# An antibody Fv at the surface of Nectin-4

The antibody Fv covered a patch of strands and loops on the Ig-like V-type domain of human Nectin-4, where small nonpolar side chains lay among charged ones. All structures and effects on binding came from computational prediction, not measurement.

Target: GELETSDVVTVVLGQDAKLPCFYRGDSGEQVGQVAWARVDAGEGAQELALLHSKYGLHVSPAYEGRVEQPPPPRNPLDGSVLLRNAVQADEGEYECRVSTFPAGSFQARLRLR

Starting design: VH: EVQLVQSGAEVKKPGESLKISCKGSGYTSDNYYIGWVRQMPGKGLEWMGIILMSNSYTRYSPSFQGQVTISADKSITTAYLQWSSLKASDTAMYYCARIDYVTNRLREYWGQGTLVTVSS VL: DIVMTQTPLSSPVTLGQPASISCRSSQSLVSFMGNNYLSWLQQRPGQPPRLLIYKASNRASGVPDRFSGSGAGTDFTLKISRVEAEDVGVYYCMQYLQSLGTFGGGTKVEIK

Structure prediction before any mutation:
Amino acid sequence: GELETSDVVTVVLGQDAKLPCFYRGDSGEQVGQVAWARVDAGEGAQELALLHSKYGLHVSPAYEGRVEQPPPPRNPLDGSVLLRNAVQADEGEYECRVSTFPAGSFQARLRLR
Amino acid sequence: EVQLVQSGAEVKKPGESLKISCKGSGYTSDNYYIGWVRQMPGKGLEWMGIILMSNSYTRYSPSFQGQVTISADKSITTAYLQWSSLKASDTAMYYCARIDYVTNRLREYWGQGTLVTVSS
Amino acid sequence: DIVMTQTPLSSPVTLGQPASISCRSSQSLVSFMGNNYLSWLQQRPGQPPRLLIYKASNRASGVPDRFSGSGAGTDFTLKISRVEAEDVGVYYCMQYLQSLGTFGGGTKVEIK
């Protein structure tokens, strides 16, 4: 399996940014969870959200009210999230980490501009 | 250099309404949270709720849900805490705080407090 | 809700001596990335609160290095290596893993 994402996401200030992360794998593979973090150098990772296949979306305090799943209908392989109301300070590098059954763990990075 | 200036002390009677304010300065973005904290006389601190200034998303502590209203006017960088009908037990110091999550760091800026006294 | 329990309630100390404050949470404060979402605040008499420590052990900007935080999971400690007169006040731990956060009951530090 592998992750489908963009190397760069460009957003207009004040608009919502889609952070794409779609799992491509063999038939029968399942996504268990998707973890999103901001991974800019210097300070380590800042949690955004955890999307659990059973328990749903859990947003970190730093992003309360700003991170959502795309609207239904939802694909279980789609770990993409929306970052609402993008500002200059949101520019940086983000990582999604996808845990799958049975294949394991996959990660990809993208840059938000 | 971020500053939060709260409205002045209030003396009120039970049953009256009240809206207190928290005005910020020194900002360049509206993507930050303002929280309200109650401190009853001689007691500790308790979060009442937060508001995200950019979209007015609010979240209340369970003990304060339905008891107060938190609102904002981002055009003047001001958040509000409002009661429709005050009780004597609302006598307390009320602080606003700006909470900035800056890449794995936490910064907080606090207002000076607004003393609310509710008595007959 | 996560309950935060602080001990002691009061900590009278001699100037220049260390002080140690404990905080215990009813459940783990470790995030899915392994961060401990625990902060320490200071409230000097007549003043608003001030952030001292975030993520259990990181000093906030402008906080003297005599303040240090430690601990993980459910048990956390704030230490003042050498108490000064300006350190008088009430100290609060606060979890911010969930929701708005929850304060501990506070610990009063005073000079004896």
């Amino acid at each position: 399996g592998e992750l489908e994402t963009s190397d760069v996401v460009t957003v207009v200030l004040g608009q919502d940014a889609k952070l794409p992360c779609f799992y491509r794998g063999d038939s029968g593979e399942q996504v268990g969870q998707v973890a999103w973090a901001r991974v800019d150098a210097g300070e380590g990772a800042q949690e955004l959200a955890l999307l659990h296949s059973k328990y749903g979306l859990h947003v970190s305090p730093a992003y309360e009210g700003r991170v959502e799943q795309p609207p239904p209908p939802r694909n279980p392989l789609d770990g993409s999230v929306l970052l609402r109301n993008a500002v200059q300070a949101d520019e940086g590098e983000y990582e999604c980490r996808v845990s799958t059954f049975p294949a394991g763990s996959f990660q990809a990075r993208l840059r938000l501009r | 250099e971020v500053q939060l200036v709260q409205s002045g002390a209030e003396v009120k009677k039970p049953g009256e309404s009240l809206k207190i304010s928290c005005k910020g300065s020194g900002y360049t973005s509206d993507n930050y949270y303002i929280g309200w904290v109650r401190q009853m006389p001689g007691k500790g601190l308790e979060w009442m709720g937060i508001i995200l200034m950019s979209n007015s998303y609010t979240r209340y502590s369970p003990s304060f849900q339905g008891q107060v209203t938190i609102s904002a006017d981002k055009s003047i960088t001001t958040a509000y805490l409002q009661w429709s009908s005050l009780k004597a037990s609302d006598t307390a110091m009320y602080y606003c705080a700006r909470i900035d999550y800056v890449t794995n760091r936490l910064r907080e800026y606090w207002g000076q407090g607004t003393l609310v006294t509710v008595s007959s | 809700d996560i309950v935060m329990t602080q001990t002691p309630l009061s900590s009278p100390v001699t100037l220049g001596q260390p002080a140690s404050i404990s905080c215990r949470s009813s459940q783990s404060l470790v995030s899915f990335m392994g961060n401990n979402y625990l902060s320490w605040l200071q409230q000097r008499p007549g003043q608003p609160p001030r952030l001292l420590i975030y993520k259990a052990s990181n000093r906030a900007s402008g906080v003297p290095d005599r303040f240090s935080g430690s601990g993980a999971g459910t048990d956390f400690t704030l230490k003042i290596s050498r108490v000064e007169a300006e350190d008088v006040g009430v100290y609060y731990c606060m979890q911010y893993l969930q929701s708005l956060g929850t304060f501990g009951g506070g610990t009063k530090v005073e000079i004896k």

Binder residues carry H: (heavy chain) or L: (light chain), and target residues have no prefix. Numbering is sequential along each chain. Each round modified the working design, the best so far, and was compared with it.

## The E43 loop and the E64 region

Round 1 changed N to T at position H:104, where asparagine had hydrogen-bonded to the backbone of E43 and G44 and rested against E43 and Q46. Predicted binding was essentially unchanged, and asparagine stayed. Threonine touched and hydrogen-bonded to E43, perhaps offsetting the lost backbone bonds.

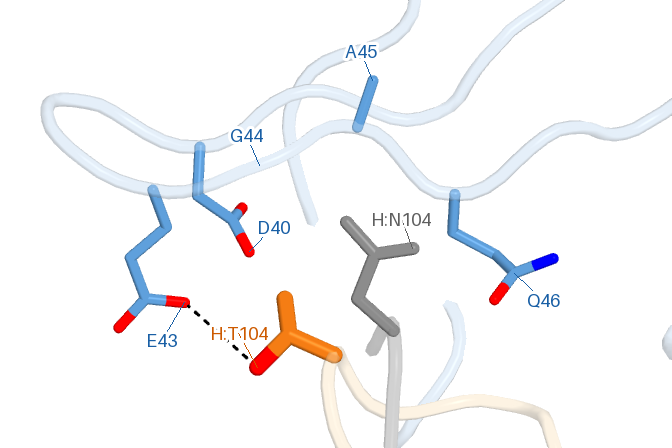
N to T at H:104 beside E43, G44 and Q46, with the old side chain gray, the new one orange and target residues blue. Each close-up shows one of several predicted models, with close polar atoms joined by dashes; the text goes by what most predictions agree on, which may be fewer bonds.

Round 2 combined Y to N at H:57, M to R at L:33 and Y to I at L:96. H:Y57 had hydrogen-bonded to E64 and covered G65, L:M33 had lain against A37 and E47, and L:Y96 had grazed P61. The set was predicted to be highly deleterious. The binder could not be placed reliably, leaving the responsible substitution unclear.

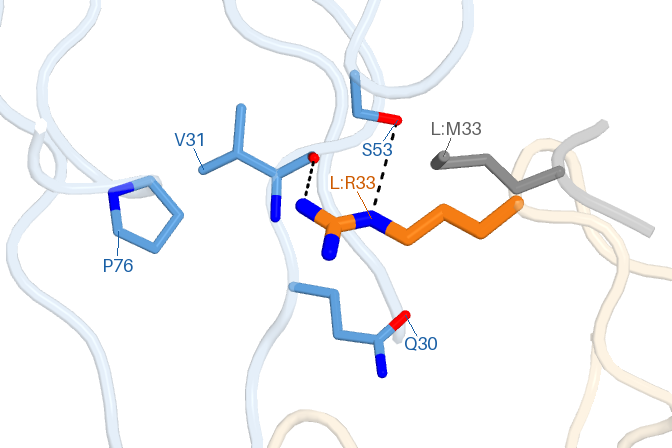
M to R at L:33 near Q30, V31, S53 and P76, with the earlier binder overlaid on the variant's pose.

Round 3 paired N to D at H:31 with Y to W at H:33. The asparagine had contacted R66, V87 and the N85 backbone, while the tyrosine had hydrogen-bonded to the E64 backbone. Predicted binding was greatly reduced, and no dependable arrangement emerged. Either the added charge or the larger ring may have fitted poorly.

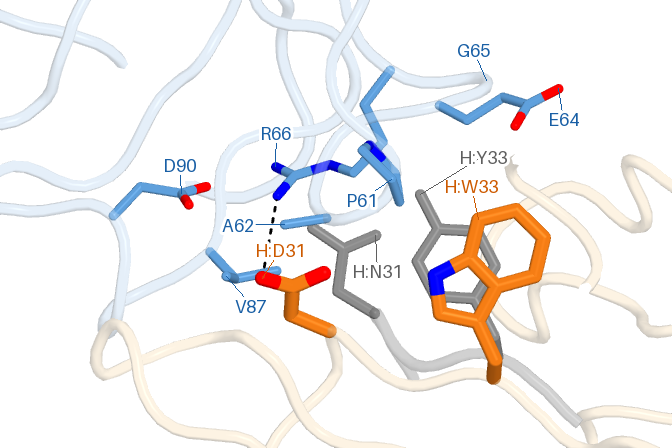
N to D at H:31 and Y to W at H:33, with E64, R66 and V87.

## Around G65, E43 and the E47 strand

Round 4 changed N to T at H:55, which had hydrogen-bonded to the G65 backbone, and R to Y at H:105, which had leaned on E43. The pair was predicted to be probably harmful and was dropped. Threonine touched N85 instead, and tyrosine scarcely reached E43. New hydrogen bonds from H:T103 and H:N104 may not have repaid the losses.

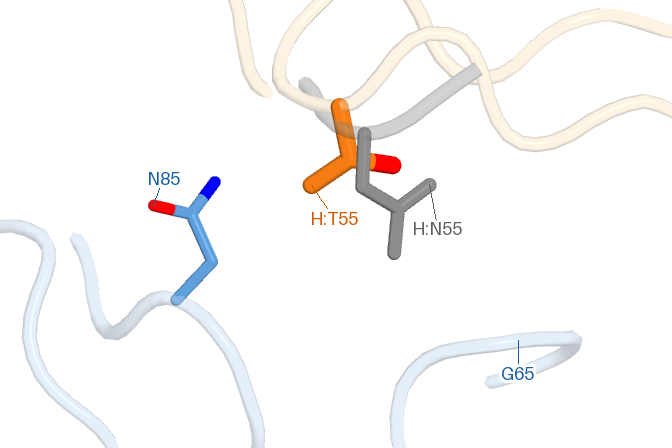
N to T at H:55, with G65 and N85.

Round 5 changed R to K at H:105, which had touched E43, and M to L at L:33, which had touched A37 and E47. The pair was predicted to boost binding and entered the working design. Lysine made no lasting contact, but leucine fitted against A37, A45, Q46 and E47, and neighboring L:F32 reached W36. A branched hydrophobic side chain may have suited this strand better, although neither substitution was tested alone.

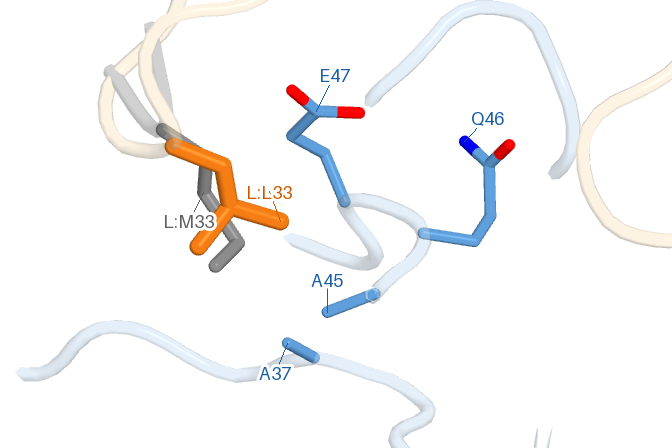
M to L at L:33, with A37, A45, Q46 and E47.

## The CDR-H1 and CDR-L1 contacts

Round 6 joined N to Y at H:31, by then only brushing R66 and V87, with Y to N at H:57, a partner of E64 and G65. These were predicted to diminish binding sharply, and the binder's placement became uncertain. The H:57 substitution, shared with round 2, suggested that asparagine could not replace tyrosine's ring and reach, but it was never isolated.

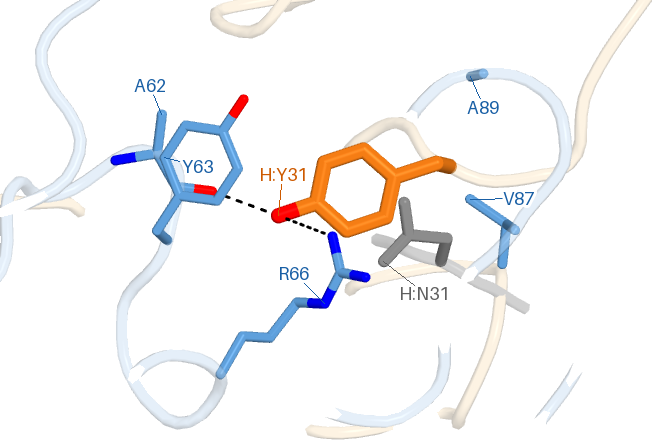
N to Y at H:31, with Y63, R66 and V87.

Round 7 introduced S to F at H:29, N to P at H:31 and T to N at H:103. H:S29 had lacked steady contact, H:N31 had brushed R66 and V87, and H:T103 had grazed R38. Predicted binding was improved, and all three were carried forward. Proline settled against R66 and V87, while H:F29 made no steady contact and H:N103 skimmed A41 and E43. Proline's rigid ring may have steadied the loop, though this round alone could not assign credit.

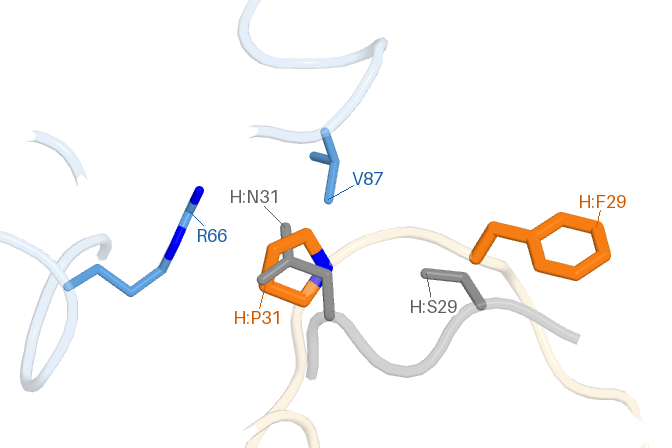
N to P at H:31 and S to F at H:29, with R66 and V87.

Round 8 changed L to N at L:33, which had nestled against A37 and A45 through E47, and L to H at L:97, which had lightly touched H58 and P61. The pair was predicted to be very harmful. The binder sat differently, with L:N33 hydrogen-bonding to E2 and L:H97 grazing D26. Losing nonpolar packing may have undermined the earlier arrangement.

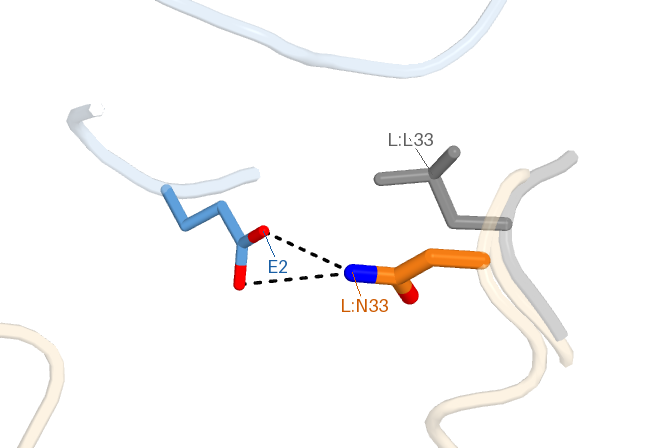
L to N at L:33 near E2, with the earlier binder overlaid on the variant's pose.

Round 9 made a single substitution, P to N at H:31, where proline had rested on R66 and V87. Predicted binding was slightly reduced, so proline stayed. Asparagine kept R66 and hydrogen-bonded to N85, while H:F29 took up the V87 contact. The added polar bonds apparently did not quite replace proline's shape or rigidity.

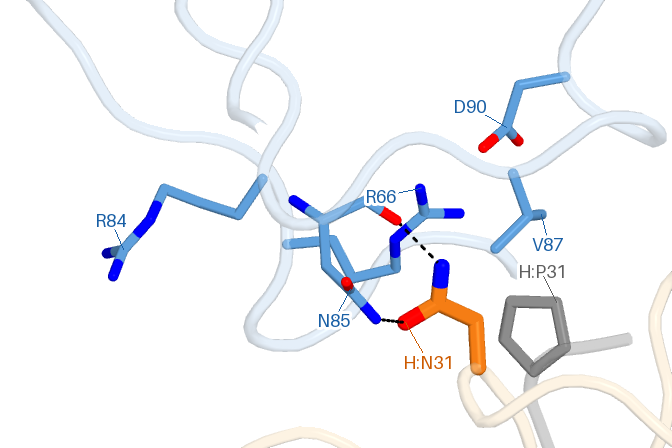
P to N at H:31, with R66, N85 and V87.

## The P61 to E64 stretch and the CDR3 loops

Round 10 changed Y to T at H:33 and R to H at H:59. Both had held E64, tyrosine through packing and a hydrogen bond to its backbone, arginine through a salt bridge. The substitutions were predicted to be strongly deleterious and gave no trustworthy complex. Threonine may have been too short, and histidine, usually uncharged, may have been a poor partner for glutamate.

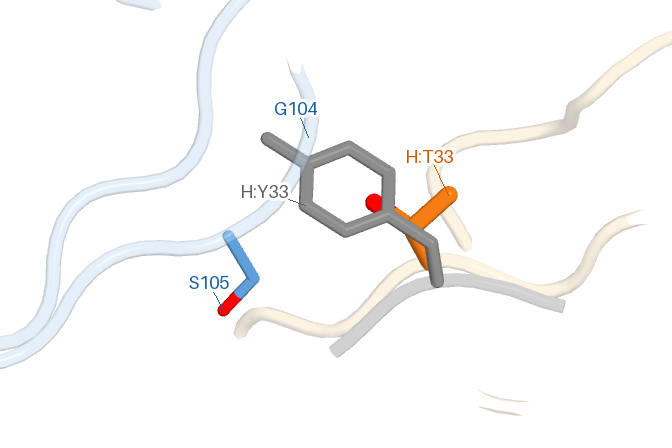
Y to T at H:33 near G104 and S105, with the earlier binder overlaid on the variant's pose.

Round 11 combined N to Q at H:104, Y to R at L:37 and Y to L at L:96. H:N104 had hydrogen-bonded to the backbone of E43 through A45, L:Y37 had bonded to Q46 and E47 while touching P61, and L:Y96 had grazed P61. Predicted binding was severely reduced. With no reliable placement, contacts could not explain the result, although disrupting closely spaced hydrogen bonds was a plausible cause.

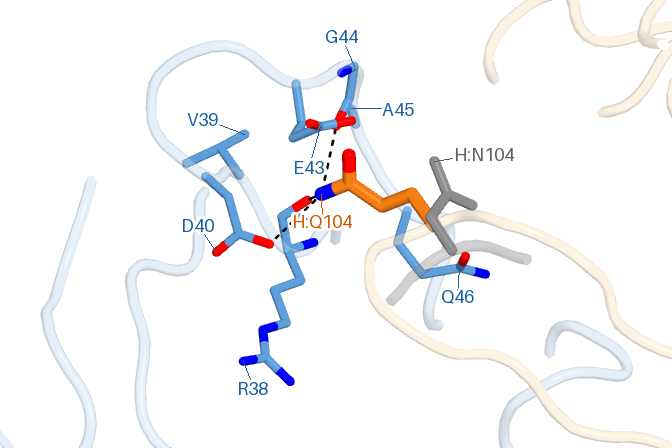
N to Q at H:104, with E43, G44, A45 and Q46.

Round 12 changed Y to I at H:101, which had covered P61 and A62, and S to R at L:99, which had hydrogen-bonded to E64. The pair was predicted to diminish binding. Isoleucine kept the same partners, while arginine bonded to the P61 backbone and touched E64 without forming a salt bridge. Losing either the aromatic surface or serine's hydrogen bond may have mattered.

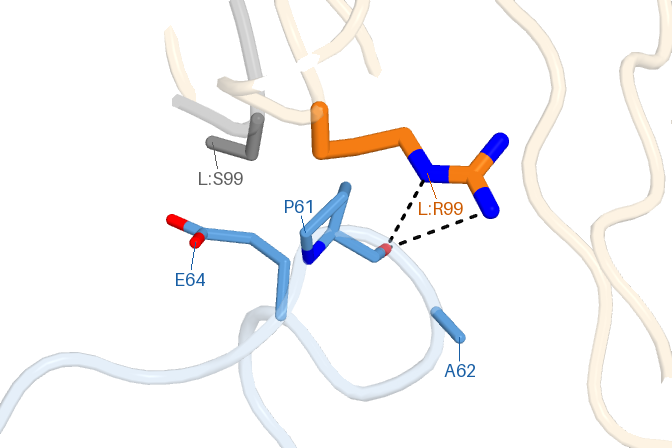
S to R at L:99, with P61, A62 and E64.

## The edge from R84 to A89

Round 13 changed N to K at H:55, then in faint contact with G65 and N85. This was predicted to be harmful. Lysine lay near R84, suggesting repulsion between positive charges, and H:L52 lost its contact with G65.

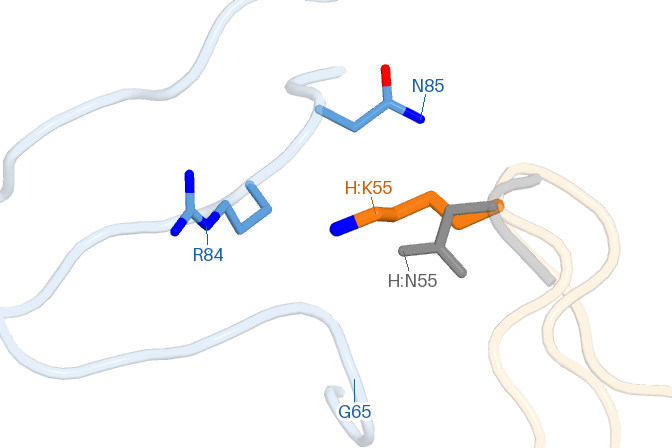
N to K at H:55, with G65, R84 and N85.

Round 14 changed D to I at H:30, where aspartate had just reached A89. The substitution was predicted to be slightly helpful and joined the working design. Isoleucine also only grazed A89, while H:N104 gained a backbone-to-backbone hydrogen bond with A41. The local contacts did not explain the gain.

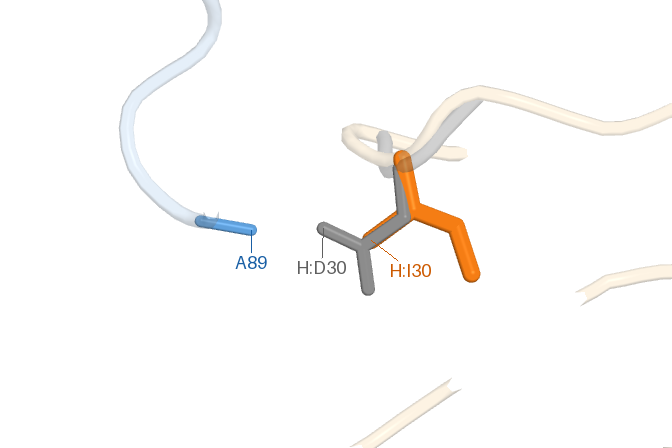
D to I at H:30, with A89.

Round 15 tried P to N at H:31 beside the new H:I30, with proline again having lain against R66 and V87. Predicted binding was greatly reduced, and the binder had no convincing placement. The same substitution had cost little in round 9, suggesting that the value of proline depended on its neighbor.

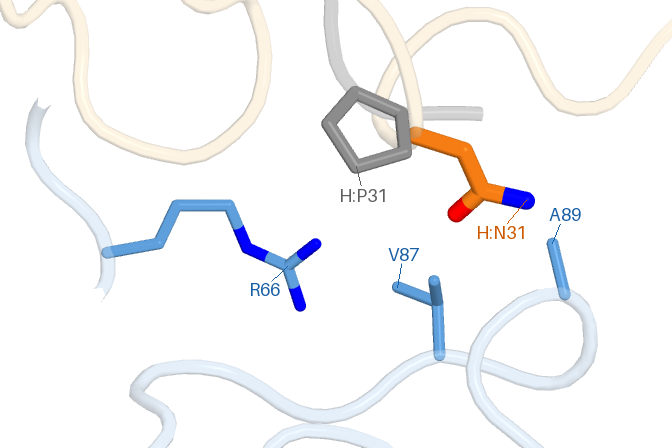
P to N at H:31, with R66, V87 and A89.

## The whole interface

The best design came from round 14 and carried H:F29, H:I30, H:P31, H:N103, H:K105 and L:L33. Its predicted binding was far better than that of the start, and its interface was modelled with moderate confidence.

Final design: VH: EVQLVQSGAEVKKPGESLKISCKGSGYTFIPYYIGWVRQMPGKGLEWMGIILMSNSYTRYSPSFQGQVTISADKSITTAYLQWSSLKASDTAMYYCARIDYVNNKLREYWGQGTLVTVSS VL: DIVMTQTPLSSPVTLGQPASISCRSSQSLVSFLGNNYLSWLQQRPGQPPRLLIYKASNRASGVPDRFSGSGAGTDFTLKISRVEAEDVGVYYCMQYLQSLGTFGGGTKVEIK

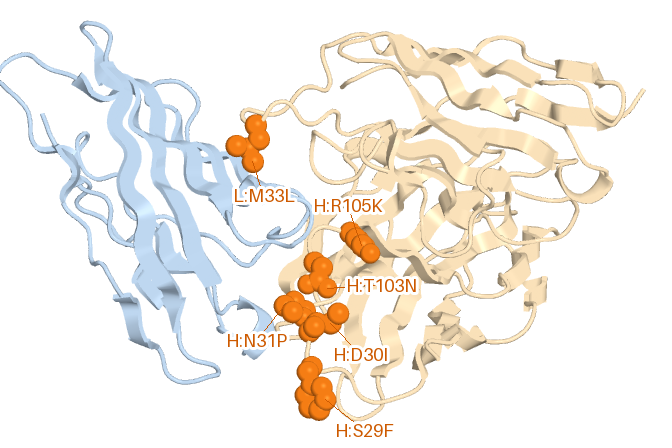
The final complex, with the target pale blue, the binder pale orange and side chains that differ from the start as orange spheres.

The predictions favored surrounding the target's glutamates with well-placed polar partners. E64 took hydrogen bonds from H:Y57, L:S99 and, at its backbone, H:Y33, plus a salt bridge from H:R59. E47 took hydrogen bonds from L:S31, L:N35 and L:Y37. H:N104 held the backbone of the E43 loop, and H:K105 ended in a salt bridge with E43.

They also favored close nonpolar packing: L:F32 and a leucine at L:33 on the strands, tyrosines at H:101 and L:96 against P61, and a proline at H:31 against R66 and V87. They argued against lysine at H:55 near R84 and against giving up that proline. On the weaker evidence of combined substitutions, they also disfavored polar or charged side chains at L:33 and replacement of the tyrosines around E64 and P61.